# Mutations in a minibinder against an ester cyclase

This site on an ester cyclase asks a binder to meet two kinds of surface at once: a charged patch rich in carboxylates, and loops that present proline, leucine and glycine. The starting design, a 94-residue minibinder, faces them with two helices. All structures and outcomes here are computed predictions, untested by experiment.

Target sequence: MRIVDVYAQGCNLRERVMSRSSNAAVLEGFGSAVNTDHLGELEEYVAPDSVDHDPAPGQVPGPEGYEEMFATMRRAFPDLHVEVEHVMATDDEIAFSYTITGTHLGELMGHGPTGKTVSYRGMQISRFADGKMVERWGSSDELGMLRQLGLA

Starting binder sequence: SRERRRRIRRNQNRLQEIGGRYFVEALKEFGVENKKRMVELFAQFMALLEAWLEENGLLELEEAEVDMEASDARIKRLARDFVRRAAEADAAAQ

The predicted pose of the binder on its target:
Amino acid sequence: MRIVDVYAQGCNLRERVMSRSSNAAVLEGFGSAVNTDHLGELEEYVAPDSVDHDPAPGQVPGPEGYEEMFATMRRAFPDLHVEVEHVMATDDEIAFSYTITGTHLGELMGHGPTGKTVSYRGMQISRFADGKMVERWGSSDELGMLRQLGLA
Amino acid sequence: SRERRRRIRRNQNRLQEIGGRYFVEALKEFGVENKKRMVELFAQFMALLEAWLEENGLLELEEAEVDMEASDARIKRLARDFVRRAAEADAAAQ
Repeated sequence: MRIVDVYAQGCNLRERVMSRSSNAAVLEGFGSAVNTDHLGELEEYVAPDSVDHDPAPGQVPGPEGYEEMFATMRRAFPDLHVEVEHVMATDDEIAFSYTITGTHLGELMGHGPTGKTVSYRGMQISRFADGKMVERWGSSDELGMLRQLGLA
Repeated sequence: SRERRRRIRRNQNRLQEIGGRYFVEALKEFGVENKKRMVELFAQFMALLEAWLEENGLLELEEAEVDMEASDARIKRLARDFVRRAAEADAAAQ
């Protein structure tokens, strides 16, 4: 690699590289906004052109999609809580597991409330650029959730 | 404006979410554990909360126009009072 090539790549690389502590703070802010009903703040943590490779059915792109998805979950589980458990980070990605808990007191996926509680795990990878989440891959144990509710 | 209507809807959702969370906390505080009863009371409380928000002019405001700390405290008291009274009525009906 020639020194000119490294120099040009170095400028672009510095603009793209986020510190692990900076990205971790973004993830923490996102989680706090979800857990404290500050869903209007998600646009501070998620890029407007973010891509979710595993979206909820009908989820629109960007922070608005997450806002609506969590609002829907909160209507079904008024005490919804997401606990981040295991975290692994690179310079621009964070992989983590989480547990979702809640009490089923509202409509969920066309089903009326059961009064039962759920506790189910998920995992995801989030990629960050310029201090915001720009990509997500993830999956949660939705079948386990439905079985706990007696709906599957 | 369209943006204002969106901010109003966000505030409505947040106030209702705050109420729902305090309601579940109150269920635990006052020992309401019967699942069918919890479901019935939640529906009643959410209707009460919506009426309370309307009466207090909160359904047409953005968060920036609302004293959210005061609203949070009032909604908490509303949820706690609702569940406490329901639990007392259930005990008296035994």

On the binder's first helix, R10, R14, E17 and R21 face the charged patch around target D37 and E67. Binder F23 and V24, together with K35, M38, V39 and F42 on the second helix, lie against the target's loops.

## Trial 1: E17Y

Binder E17, on the first helix, touches target D37 and R74, with its negative charge close to that of D37. With tyrosine here, computed binding drops sharply. Y17 touches the same two residues, but the binder shifts: R14 loses its hydrogen bond to the target D37 backbone, R21 its salt bridge to D37, and V24 its contact with target P78. The rigid ring probably cannot fit without displacing the helix.

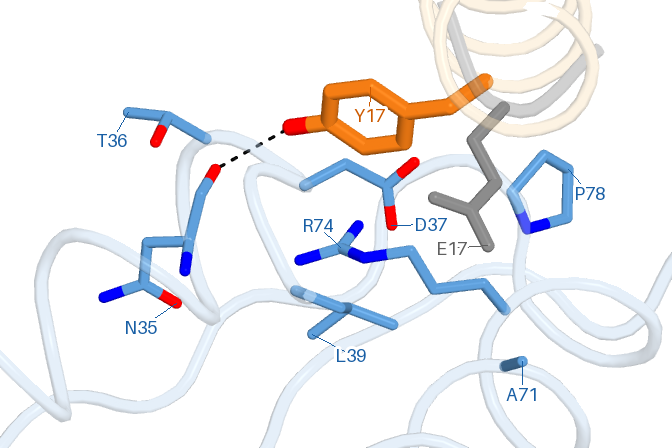
E17Y near target D37 and R74, with the old side chain in gray, the new one in orange and target residues in blue. Each close-up shows one of several predicted models, with close polar atoms joined by dashes; some don't hold up in repeat predictions, and the text doesn't count them.

## Trial 2: V24H

Histidine replaces binder V24, which rests against target P78 and D79 from the first helix. The variant is predicted to bind far more weakly. It has no reliably modelled placement, so its contacts are unknown. The space beside this loop may be too tight for a ring.

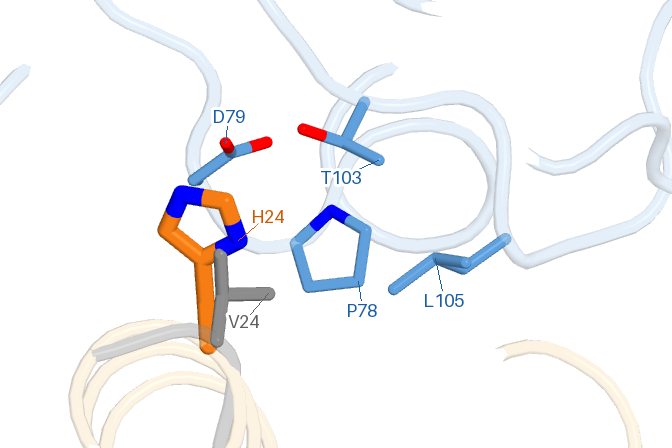
V24H superimposed on the earlier pose, beside target P78 and D79.

## Trial 3: K35N

Binder K35, on the second helix, lies against target G115 and K116. Changing it to the shorter, neutral asparagine has a strongly negative predicted effect. No dependable complex emerges, and the lysine's contacts do not explain so large a loss.

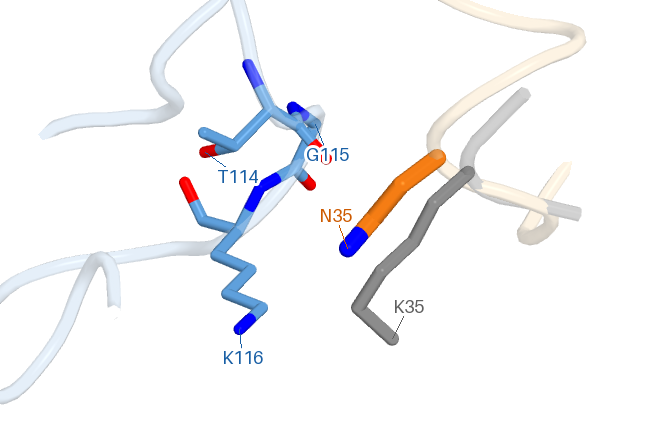
K35N overlaid on the earlier pose, near target T114, G115 and K116.

## Trial 4: F23L

Leucine replaces binder F23, whose ring reaches from the first helix to target L105. The variant is predicted to bind more tightly and becomes the current lead. L23 makes no consistent contact with the target, so the gain is probably indirect. A smaller hydrophobic side chain may let its neighbors settle better.

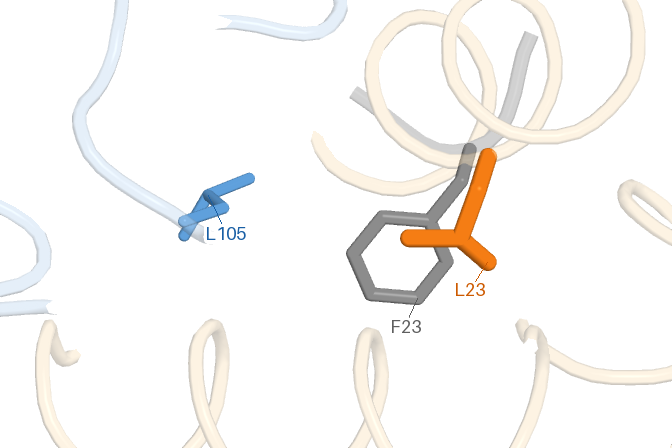
F23L next to target L105.

## Trial 5: I18V

Binder I18, on the first helix, only grazes target D37. Trimming it to valine is predicted to weaken binding greatly. V18 lies against D37, so lost contact is not the explanation. Isoleucine may help support or position this stretch of helix.

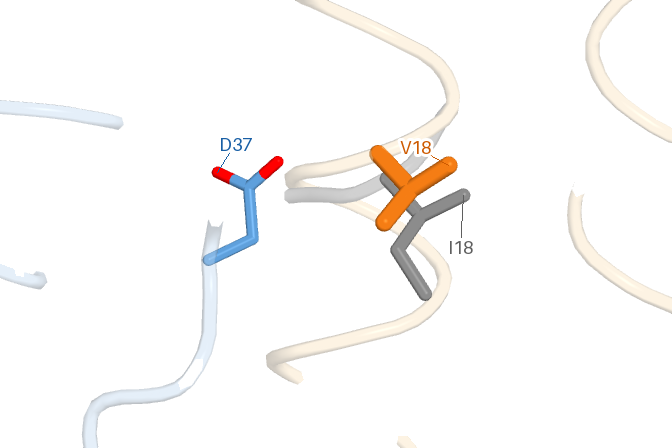
I18V beside target D37.

## Trial 6: R14T

From the first helix, binder R14 hydrogen-bonds to the target D37 backbone and to target H38, which it also leans against. With threonine in its place, computed binding falls steeply. The binder's position becomes uncertain, probably because threonine is too short to reproduce those bonds.

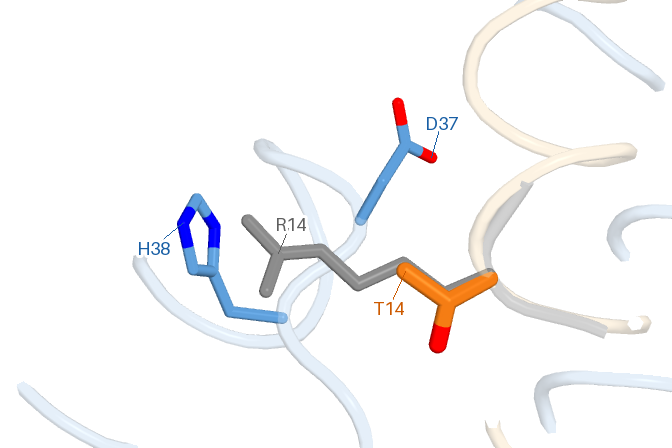
R14T placed on the earlier pose, with target D37 and H38.

## Trial 7: V39I

Binder V39, on the second helix, touches target P113. Lengthening it to isoleucine is predicted to strengthen binding, and V39I joins F23L in the current lead. I39 keeps the P113 contact and also reaches target T114 and G115. The extra carbon appears to fill space along this loop.

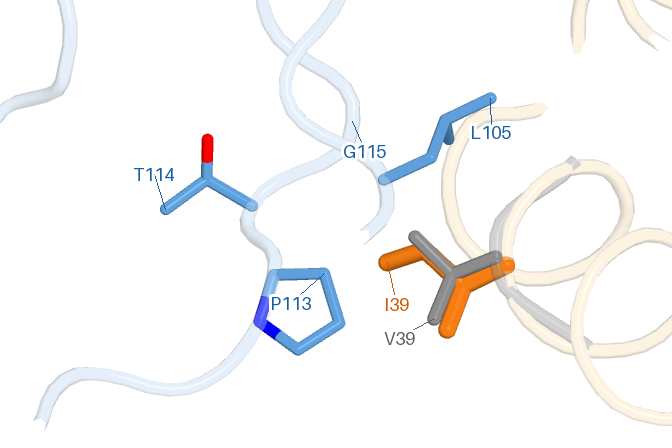
V39I alongside target P113, T114 and G115.

## Trial 8: E17Y

Tyrosine again replaces binder E17, which still touches target D37 and R74, now with F23L and V39I present. The predicted effect is strongly negative. This time the binder finds no well-defined position, suggesting that the two retained mutations do not make room for the ring.

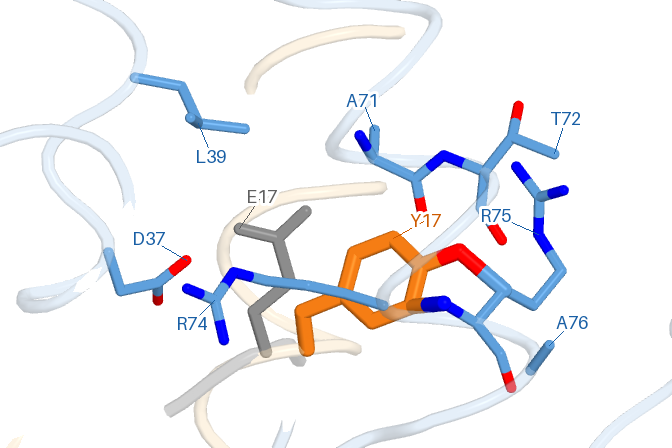
E17Y among target D37, A71 and R74.

## Trial 9: V24Y

Binder V24, in contact with target P78 and D79, becomes tyrosine. The variant is predicted to bind much more weakly than the current lead. It docks differently, with Y24 against target M88 and A95. As with histidine, a ring seems too bulky for the space that valine occupies.

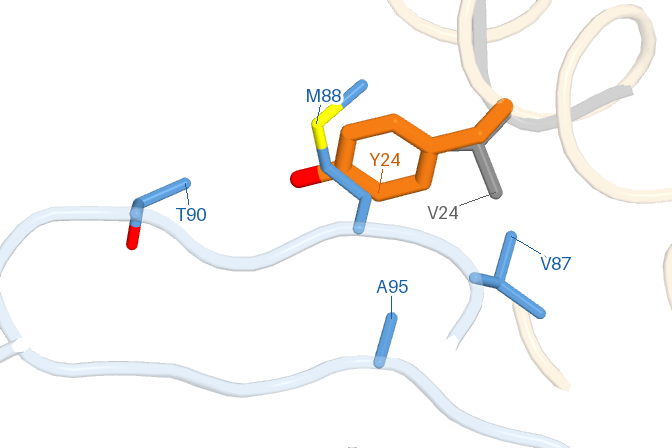
V24Y near target M88 and A95, with the old binder superimposed on the new pose.

## Trial 10: I18Y

This mutation puts tyrosine in place of binder I18, which lightly brushes target D37. Computed binding goes down by a wide margin, and no trustworthy arrangement is found. Since both a smaller and a larger residue fare poorly, the position may depend on isoleucine's particular shape.

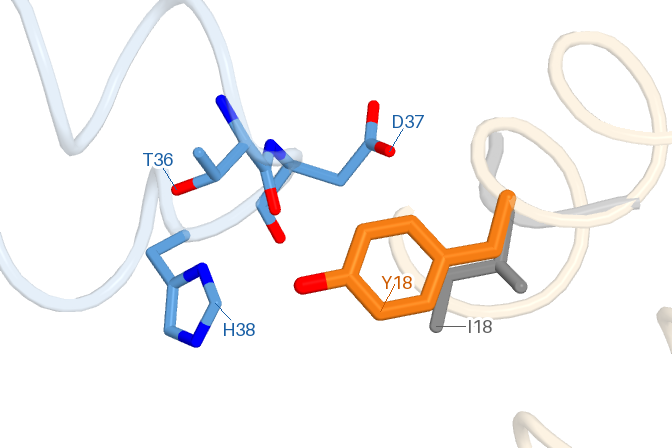
I18Y mapped onto the earlier pose, near target T36, D37 and H38.

## Trial 11: R10N

Binder R10, on the first helix, touches target G40 and forms a salt bridge with target E67. Asparagine here is predicted to weaken binding severely. N10 has no lasting target contact, presumably lacking the reach and charge to engage E67. Binder R6 gains a salt bridge to target E43 and binder M38 meets target L105, but these do not compensate.

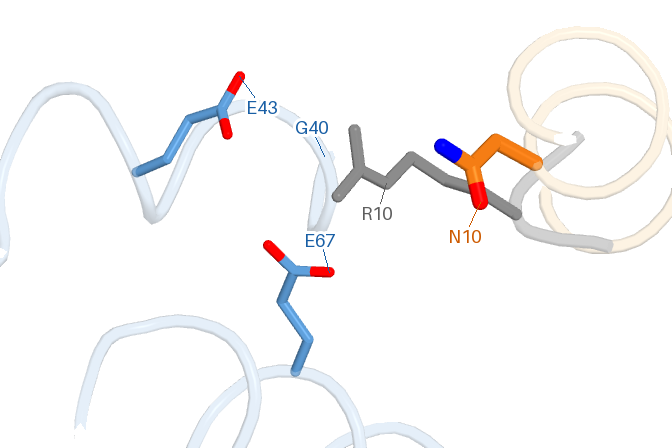
R10N with target G40, E43 and E67.

## Trial 12: E17R

Arginine reverses the charge of binder E17, which sits by target D37 and R74. Computed binding is essentially unchanged, and the current lead keeps E17. R17 touches target D37, A71 and R74 and forms a salt bridge with D37, while binder R21 loses its own bridge to that residue. One ion pair apparently substitutes for another, with no net benefit.

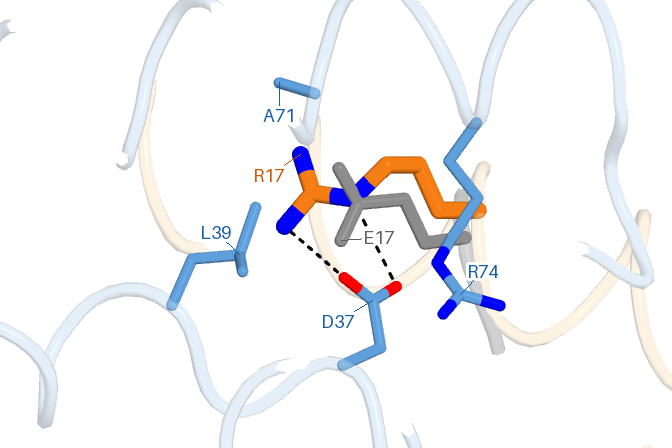
E17R beside target D37, A71 and R74.

## Trial 13: R14Q

Glutamine replaces binder R14, the hydrogen-bond partner of target H38 and the D37 backbone. The design is predicted to bind far more weakly. Although glutamine can donate hydrogen bonds, Q14 hardly reaches either residue. Together with the threonine result, this suggests a need for arginine's length and guanidinium group.

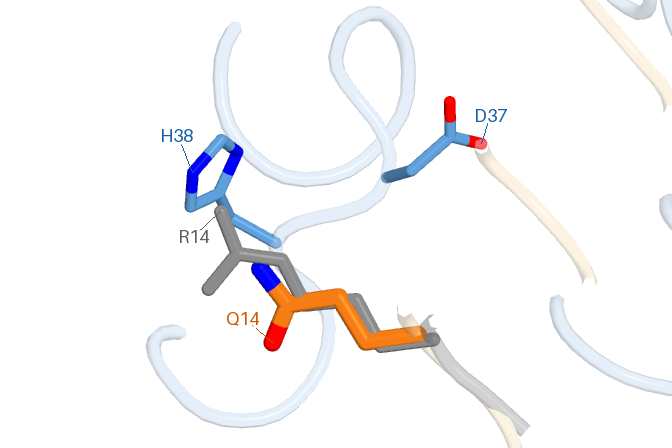
R14Q facing target D37 and H38.

## Trial 14: F42S

Binder F42, on the second helix, sets its ring against target P78 and L105. Exchanging it for serine leaves predicted binding about level, and the mutation is not retained. S42 keeps only the L105 contact, while binder R10 gains a salt bridge to target E43. That bridge may offset the lost packing, or the ring may contribute little.

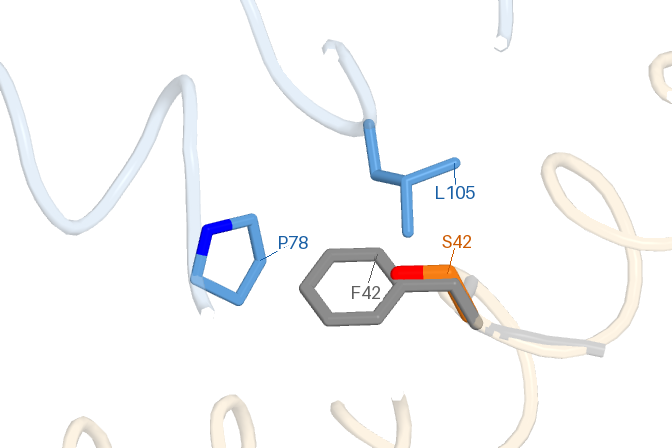
F42S near target P78 and L105.

## Trial 15: K35N

Binder K35, which touches target G115 and K116, again becomes asparagine, now alongside F23L and V39I. Computed binding goes up, and the variant becomes the current lead. Binder N35 touches only G115, so the contacts do not explain the gain. The same mutation is strongly unfavorable in the starting design, showing that its predicted effect depends on context. I39 may steady the binder on this loop, but no variant separates its role here from that of L23.

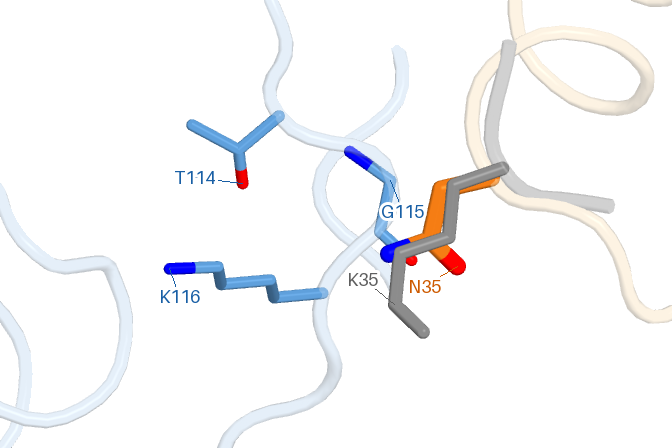
K35N beside target T114, G115 and K116.

## The design with F23L, K35N and V39I

The best design overall carries these three mutations and is predicted to bind much more tightly than the start. Its confidently modelled interface also includes a salt bridge from binder K28 to target D79.

Final binder sequence: SRERRRRIRRNQNRLQEIGGRYLVEALKEFGVENNKRMIELFAQFMALLEAWLEENGLLELEEAEVDMEASDARIKRLARDFVRRAAEADAAAQ

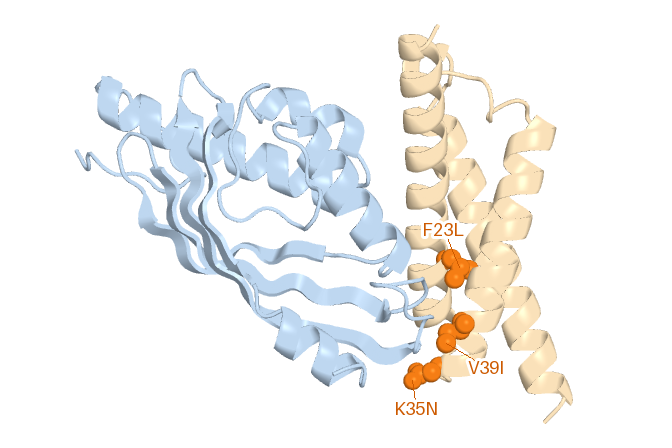
The whole final complex, with the target in pale blue, the binder in pale orange and the mutated side chains as orange spheres.

## What the target wants from a binder

At the charged patch, the predictions favor long, positive side chains: binder R10 to pair with target E67, and binder R14 to hydrogen-bond with target H38 and the D37 backbone. Shorter neutral replacements are costly at both. Binder R21 also pairs with D37, though it is not mutated here. Binder position 17 accepts flexible glutamate or arginine, and position 18 favors isoleucine over valine or tyrosine.

Along the loops, the predictions favor aliphatic side chains of moderate size: binder V24 against target P78 and D79, and binder I39 along target P113 to G115. Leucine is preferred to phenylalanine at binder position 23, while position 42 tolerates serine. Asparagine at binder position 35 is favored with L23 and I39 present, but not in the starting design. The predictions consistently disfavor the aromatic rings tried at binder positions 17, 18 and 24.